# Mutating a minibinder against a bacterial thioesterase-like protein

Our target is a bacterial fluoroacetyl-CoA-specific thioesterase-like domain-containing protein.

Target sequence: MTWLVKKEHLASAFGSGLVDVLATPVLVGFCEECARLMVEPRLKEGQKTVGISINLKHLAATPSGMHVTVKAELVKVDKRRLSFRIVVWDEKERVCEAEHERFIIDADRFEQRIKEKAKKARQASSLGFQSSR

Starting binder sequence: LRGRTIRSARIDGVRIVDVRPLLDNGDQATWDLVDARGNRYELVVDERDRVVVTDFSRDEDAPPRLYRAIATLDDDGRLSVRLLR

In silico complex, binder last:
Amino acid sequence: MTWLVKKEHLASAFGSGLVDVLATPVLVGFCEECARLMVEPRLKEGQKTVGISINLKHLAATPSGMHVTVKAELVKVDKRRLSFRIVVWDEKERVCEAEHERFIIDADRFEQRIKEKAKKARQASSLGFQSSR
Amino acid sequence: LRGRTIRSARIDGVRIVDVRPLLDNGDQATWDLVDARGNRYELVVDERDRVVVTDFSRDEDAPPRLYRAIATLDDDGRLSVRLLR
Repeated sequence: MTWLVKKEHLASAFGSGLVDVLATPVLVGFCEECARLMVEPRLKEGQKTVGISINLKHLAATPSGMHVTVKAELVKVDKRRLSFRIVVWDEKERVCEAEHERFIIDADRFEQRIKEKAKKARQASSLGFQSSR
Repeated sequence: LRGRTIRSARIDGVRIVDVRPLLDNGDQATWDLVDARGNRYELVVDERDRVVVTDFSRDEDAPPRLYRAIATLDDDGRLSVRLLR
């Protein structure tokens, strides 16, 4: 998948630096999105994936106005665990290598679990609404 | 071009036989395309209607070829794409 590097994608826009180049966290996001979208049509109805890990080497800088192209390869399937090898090119050179893992989930069950977690946090906050001195 | 219906497509005059939408957000729309010769492409249109095409027909150890392009979509949903070299 190919993205245009825009000004909002730069390290300066993330408060991380003095250099107007593609920010590493944005590049991580492109890699994850590519892997997610690549596998999504192969899933059963009601399934989605969630990211577990990413190991990324940001090998070269890319300025705004260039495109980056992410190539993700599904290299292992272990039940619900998916392993990807990812390479990224800008218009001049290879700029990233990554390994990424995703986990297949039932979307409705996962959403319900997250709703229950959020409900418990609100209940705990309500019960603990006291002076913390 | 974003949000428009594509009924048929050609890249440099070669008929597209498979069109799969991948992404449509506020920043870009992306489609996977396969032509009648089996070549694989990715078409990207940004928010300013600038068009790029990435050729994925080569093996994964080579850099993908990226082309700027001119895309025209007529009232019948026919997309014509011309790659700029």

Every structure and outcome here is a computer prediction, and none is a laboratory measurement.

## p.Arg68Leu

We begin with p.Arg68Leu, in the binder's sixth strand, and predicted affinity falls. Arg68 forms a salt bridge with the target's Glu91. Leucine has no charge to offer, and the variant cannot be placed reliably on the target, so we can only infer that the missing bridge is the cause. The starting design remains our template, the best design so far, from which each variant is made and against which it is judged.

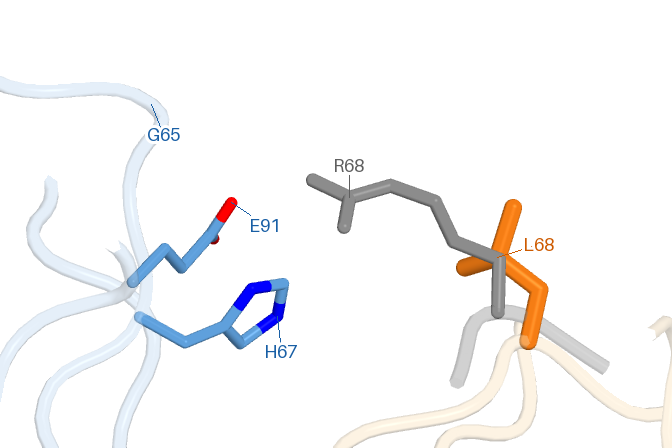
Close-up of p.Arg68Leu, with the old side chain in gray, the new one in orange, and target residues Gly65, His67 and Glu91 in blue. These views use one predicted model apiece and draw its polar contacts as dashes; the text goes by what most predictions agree on, which may be fewer bonds.

## p.Pro63Tyr

With p.Pro63Tyr, in the loop between strands five and six, the binder is predicted to bind more weakly. Proline rests against the target's Trp89. Tyrosine keeps that contact, extends to Asp90 and Glu91, and hydrogen bonds to the Glu91 backbone. Elsewhere, though, binder Gln28 leaves target Trp3, so accommodating the ring may cost more than it gains.

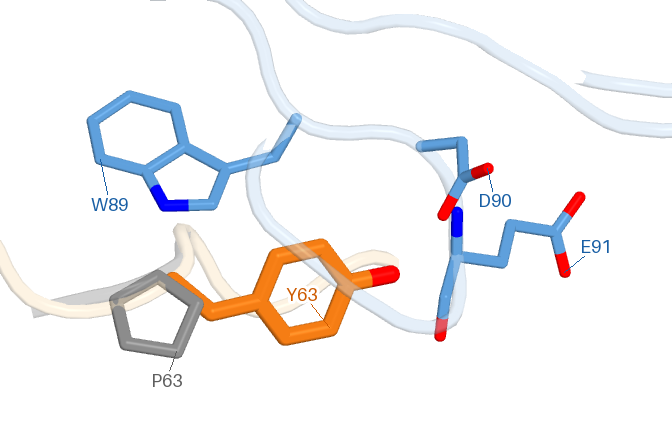
Close-up of p.Pro63Tyr with target residues Trp89, Asp90 and Glu91.

## p.Pro63Gln

Now take p.Pro63Gln, at the same position: predicted affinity rises. Glutamine still lies against target Trp89, and it adds a hydrogen bond to the backbone of target Asp90. A slender, flexible amide plausibly reaches that backbone more comfortably than a bulky ring. This variant becomes the template.

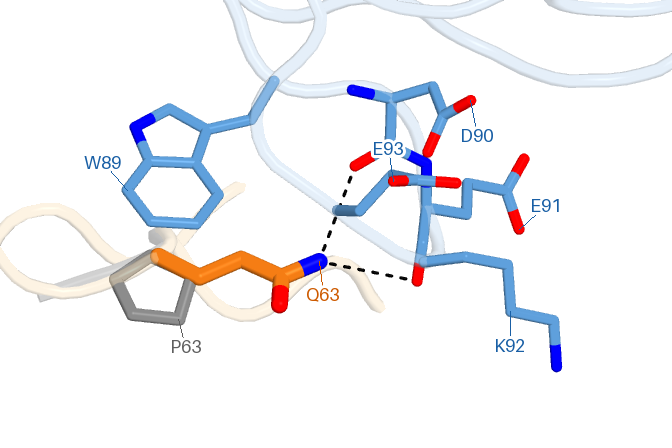
Close-up of p.Pro63Gln with the target stretch from Trp89 to Glu93.

## p.Leu23Phe, p.Thr30Asp, p.Glu42Leu and p.Phe56Met

These four mutations span strands two to five, and predicted affinity falls. Binder positions 23 and 56 keep their packing partners, and Asp30 gains a hydrogen bond to the backbone of target Thr2. But Leu42, while still touching target Met1, cannot make the glutamate's hydrogen bonds to Thr2, and binder Thr54 loses its own bond there. That weakened network is a likely culprit, although we cannot separate the mutations.

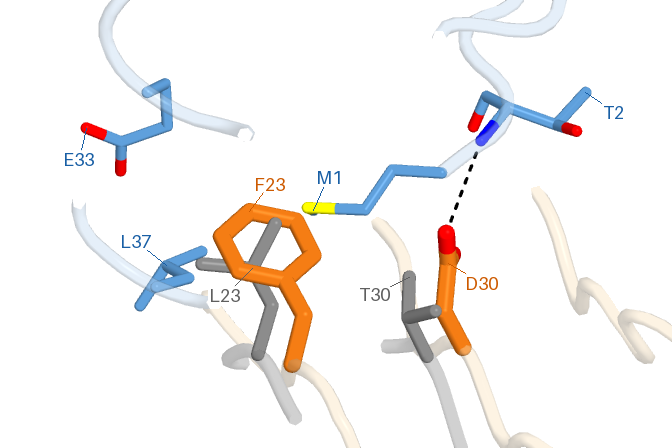
Close-up of p.Leu23Phe and p.Thr30Asp with target residues Met1, Thr2, Glu33 and Leu37.

## p.Asp46Glu

In strand four, p.Asp46Glu leaves predicted affinity about the same. Aspartate only grazes target Leu4, whereas the longer glutamate packs against Leu4 and His67 and hydrogen bonds to that histidine. Meanwhile, binder Arg68 loses its bridge to target Glu91. Gain and loss may cancel, and the template keeps Asp46.

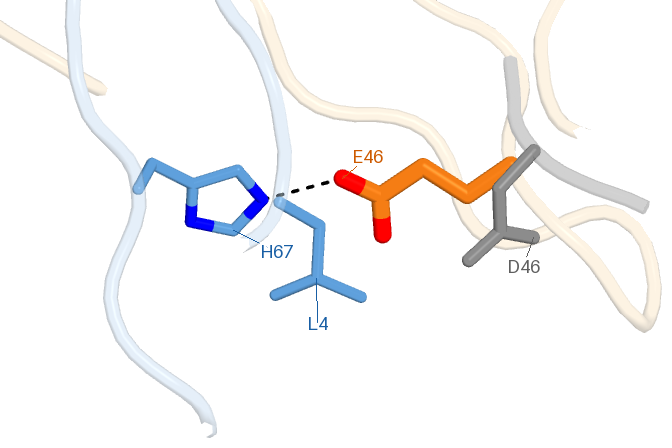
Close-up of p.Asp46Glu with target residues Leu4 and His67.

## p.Thr54Leu

With p.Thr54Leu, in strand five, predicted affinity falls sharply. The threonine hydrogen bonds to target Thr2, and the leucine variant has no dependable binding arrangement for us to inspect. Trading a small polar side chain for a larger hydrocarbon probably removes that bond, so Thr54 stays.

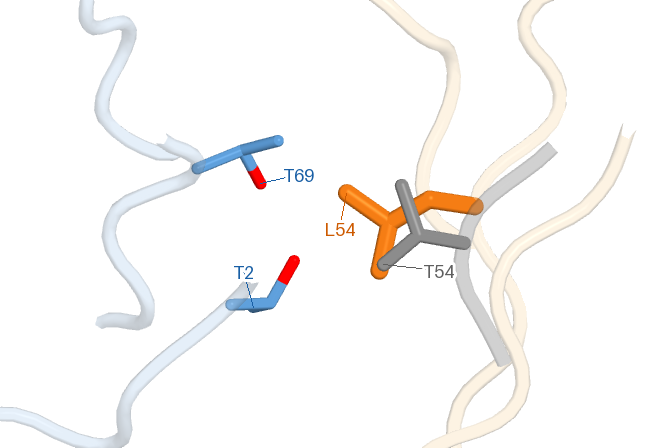
Close-up of p.Thr54Leu with target residues Thr2 and Thr69.

## p.Glu47Asp

The loop mutation p.Glu47Asp makes little difference to predicted affinity. Either acid forms a salt bridge with target Lys6, which suggests that the exact length matters little here. Binder Leu23 slips away from target Leu37 at no evident cost. The template keeps Glu47.

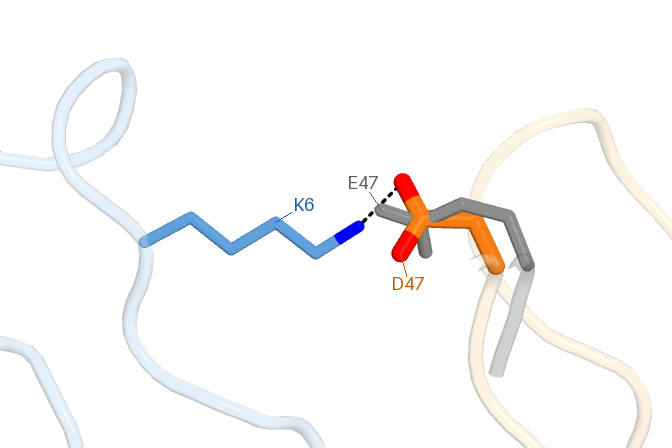
Close-up of p.Glu47Asp with target residue Lys6.

## p.Glu42Ile, p.Glu47Asp, p.Glu60Gln and p.Gln63Leu

Combine these four mutations, and the variant is predicted to bind far more weakly. Its placement is too uncertain to read, so we reason from the template. Isoleucine cannot reproduce the side-chain hydrogen bonds from binder Glu42 to target Thr2, nor can leucine replace the amide of Gln63 near target Asp90. Since p.Glu47Asp is tolerated alone, suspicion falls on the other three.

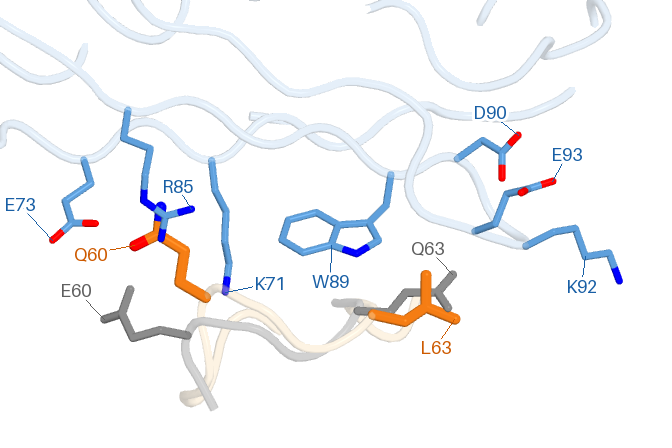
Close-up of p.Gln63Leu and p.Glu60Gln with target residues including Lys71, Glu73, Trp89 and Asp90.

## p.Thr30Val, p.Glu42Gln, p.Val44Ile and p.Gln63Arg

For this set, predicted affinity falls steeply. Binder Gln42 merely brushes target Met1 and Thr2, where glutamate packs and hydrogen bonds. Position 30 stays marginal, Ile44 settles against target Thr2, and Arg63 keeps target Trp89 while moving its hydrogen bond to the Glu91 backbone. Even a close relative of glutamate may be inadequate at position 42, though the other mutations could contribute. The template is unchanged.

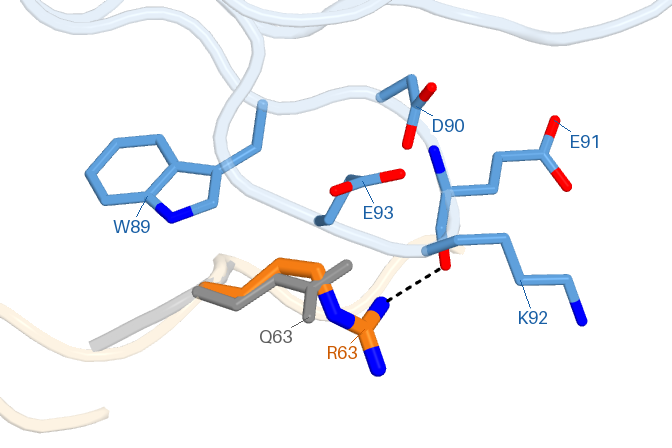
Close-up of p.Gln63Arg with target residues Trp89 through Glu93.

## p.Glu60Phe

Next comes p.Glu60Phe, in the loop after strand five, and the binder is predicted to bind more tightly. Glu60 puts a negative charge near the target's Glu73. Phenylalanine removes it, keeps the backbone hydrogen bond to target Lys71, and spreads across Lys71, Ala72, Glu73, Arg85 and Val87.

Why would a ring suit such a charged patch? Long charged side chains have hydrocarbon stems, and together with valine they can make a nonpolar bed. Both packing and relief of repulsion probably help. Elsewhere, binder Asp59 gains a backbone hydrogen bond to target Lys71, Asp61 a salt bridge to target Arg94, and Arg20 a contact with target Pro41. Binder Gln63 loses its bond to Asp90, so that bond appears dispensable. This is our new template.

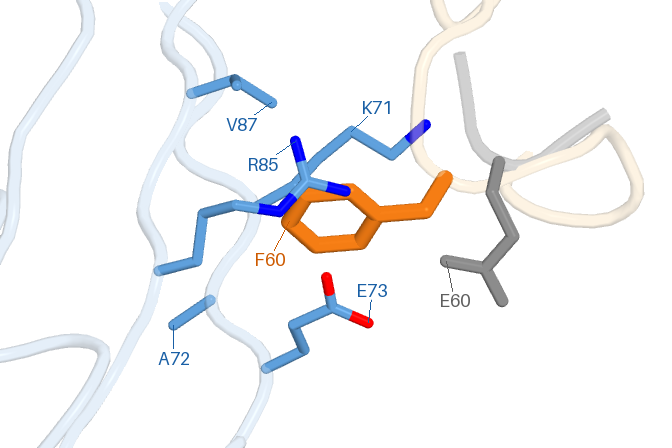
Close-up of p.Glu60Phe with target residues Lys71, Ala72, Glu73, Arg85 and Val87.

## p.Asp27Asn, p.Val44Pro, p.Glu47Gln and p.Thr54Ser

This variant is predicted to bind much more weakly, and none of its four new residues holds a stable contact. Neutralizing binder positions 27 and 47 removes their salt bridges to target Lys6, and Ser54 fails to keep the bond to target Thr2. Proline, which lacks a backbone amide hydrogen, may also distort strand four. Binder Arg20, Leu23 and Gln28 lose contacts too, suggesting a broad disturbance that we cannot assign to one mutation.

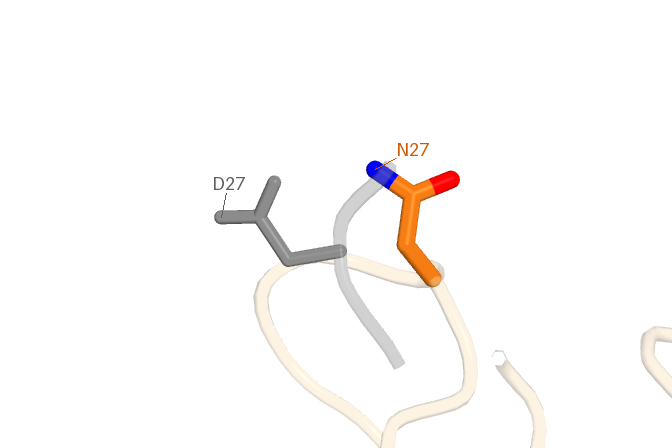
Close-up of p.Asp27Asn, with the old binder laid onto the new pose and no target residue near enough to draw.

## p.Asp18Ser

Predicted affinity holds steady with p.Asp18Ser, in strand two. Neither side chain engages the target consistently. Binder Arg20 lets go of target Pro41, which suggests that this contact is worth little. Asp18 stays in the template.

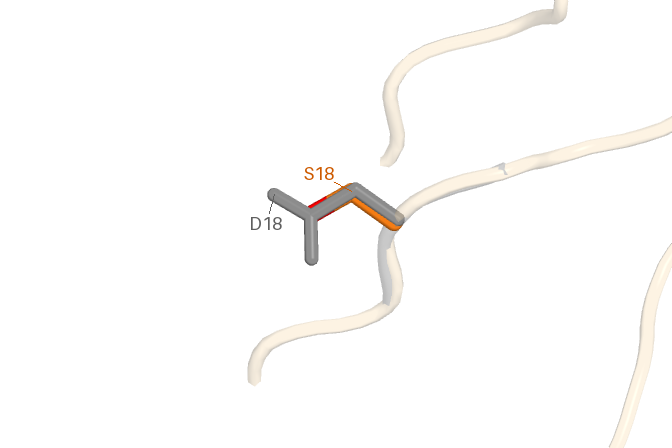
Close-up of p.Asp18Ser, with no target residue close enough to show.

## p.Asp59Ala

With the loop mutation p.Asp59Ala, predicted affinity is essentially unchanged. This position hydrogen bonds to target Lys71 through its backbone, and alanine does so too, which probably explains the tolerance. The mutation is not carried forward.

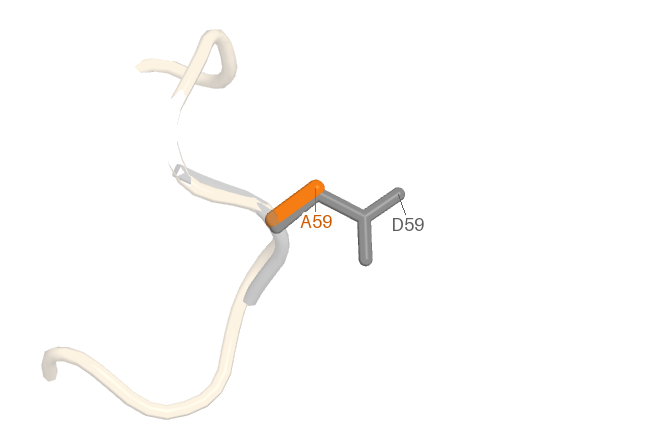
Close-up of p.Asp59Ala, with no target residue within drawing range.

## p.Leu66Gln

Put p.Leu66Gln into strand six, and predicted affinity falls. Leucine lies against target His67, and glutamine exchanges that packing for a hydrogen bond to target Thr69. Nearby, binder Arg68 loses its bridge to target Glu91. Binder Glu42 gains hydrogen bonds to target Met1 and Thr2, but the new bonds apparently do not repay the losses.

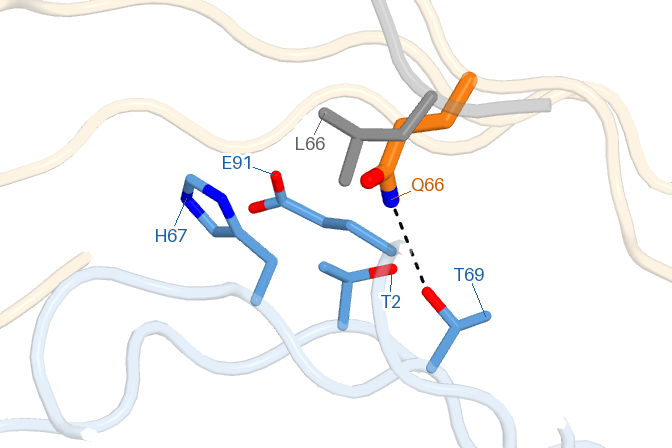
Close-up of p.Leu66Gln with target residues Thr2, His67, Thr69 and Glu91.

## p.Asp27Glu, p.Asp46Ile, p.Thr54Leu and p.Asp59Glu

Together, these mutations give a variant predicted to bind more weakly. Binder positions 27 and 59 keep their interactions, and Ile46 packs against target Leu4. This time we can see Leu54: it touches target Thr2 without the threonine's hydrogen bond, while binder Phe56 loses contact with target Lys71. Given its effect alone, p.Thr54Leu is the leading suspect. We keep the template.

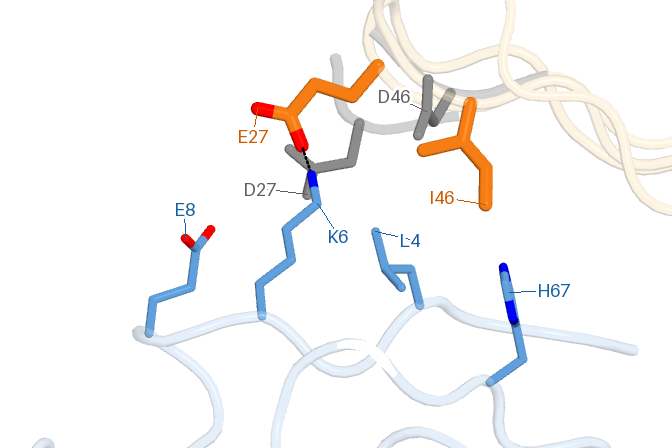
Close-up of p.Asp27Glu and p.Asp46Ile with target residues Leu4, Lys6, Glu8 and His67.

## p.Arg20Glu, p.Leu22Phe, p.Phe60Glu and p.Pro64Met

Here two mutations lie in strand two and two in the loop after strand five, and predicted affinity falls a long way. No trustworthy complex emerges. Restoring Glu60 undoes an earlier gain, and replacing Pro64 removes a rigid residue that nestles against target Thr69, Lys71 and Trp89. The loop is the likelier source of trouble, since binder Arg20 and Leu22 have seemingly minor contacts, but that remains an inference.

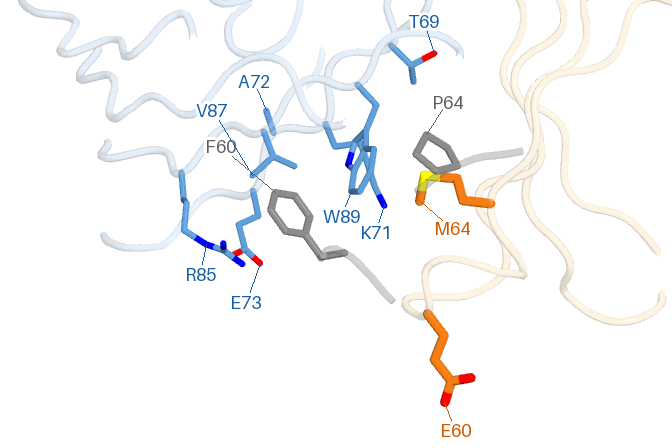
Close-up of p.Phe60Glu and p.Pro64Met, with the variant laid onto the template's pose beside target residues including Thr69, Lys71, Glu73 and Trp89.

## p.Leu22Val, p.Asp27Glu, p.Gln28Arg and p.Thr30Val

With these mutations, in strands two and three and the loop joining them, predicted affinity rises. Binder Val22 packs against Leu37 on a target helix, which leucine only skims. Arg28 keeps the hydrogen bond to the backbone of target Thr2 and lies against Trp3, and arginine generally pairs well with aromatic rings. Glu27 gives up the salt bridge to target Lys6 but also escapes the like charge of Glu8, while Val30 hardly reaches target Met1.

Elsewhere, binder Glu42 gains hydrogen bonds to target Met1 and Thr2, and binder Arg20 leaves Pro41. The credit belongs to the set as a whole, and all four mutations enter the template.

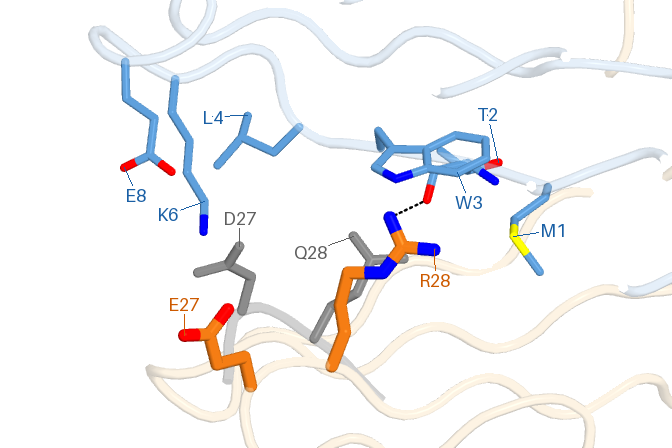
Close-up of p.Gln28Arg and p.Asp27Glu with target residues including Thr2, Trp3, Lys6 and Glu8.

## The combined design: p.Leu22Val, p.Asp27Glu, p.Gln28Arg, p.Thr30Val, p.Glu60Phe and p.Pro63Gln

That template is the best design overall. It is predicted to bind far more tightly than the starting binder, and its interface is modelled with confidence.

Final binder sequence: LRGRTIRSARIDGVRIVDVRPVLDNGERAVWDLVDARGNRYELVVDERDRVVVTDFSRDFDAQPRLYRAIATLDDDGRLSVRLLR

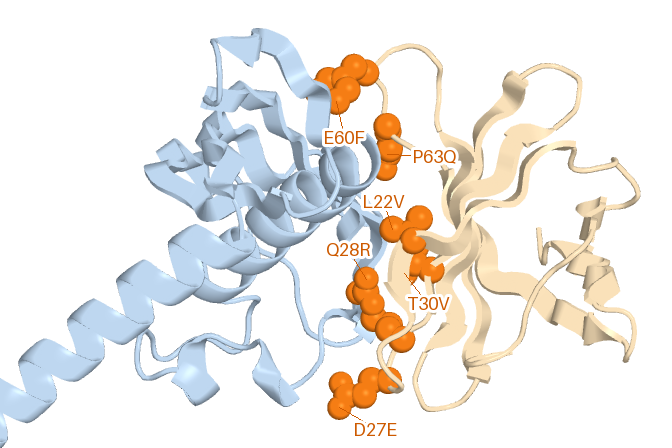
The whole final complex, with the target in pale blue, the binder in pale orange, and side chains that differ from the start as orange spheres.

So what does this target want? At its amino terminus, the predictions favor polar partners for Thr2, namely the binder's Glu42 and Thr54. Every variant replacing either fares worse, although only position 54 is tested alone. Beside them, the favored combination puts binder Arg28 against target Trp3 and binder Val22 against target Leu37.

Across the target's strands, the predictions favor nonpolar packing: binder Val52 and Leu66 on target His67, and binder Phe56 and Pro64 on target Thr69 and Lys71. The clearest case is an aromatic ring at binder position 60, covering the patch around target Glu73 and Val87. At binder position 63, glutamine is preferred beside target Trp89. Complementary charges complete the interface, with binder Glu47 facing target Lys6, Asp61 facing target Arg85 and Arg94, and Arg68 facing target Glu91.

On the binder, the predictions argue against glutamate at 60, tyrosine at 63, glutamine at 66 and leucine at 54 or 68. They favor adding packing where the hydrogen bonds around the target's Thr2 can stay intact.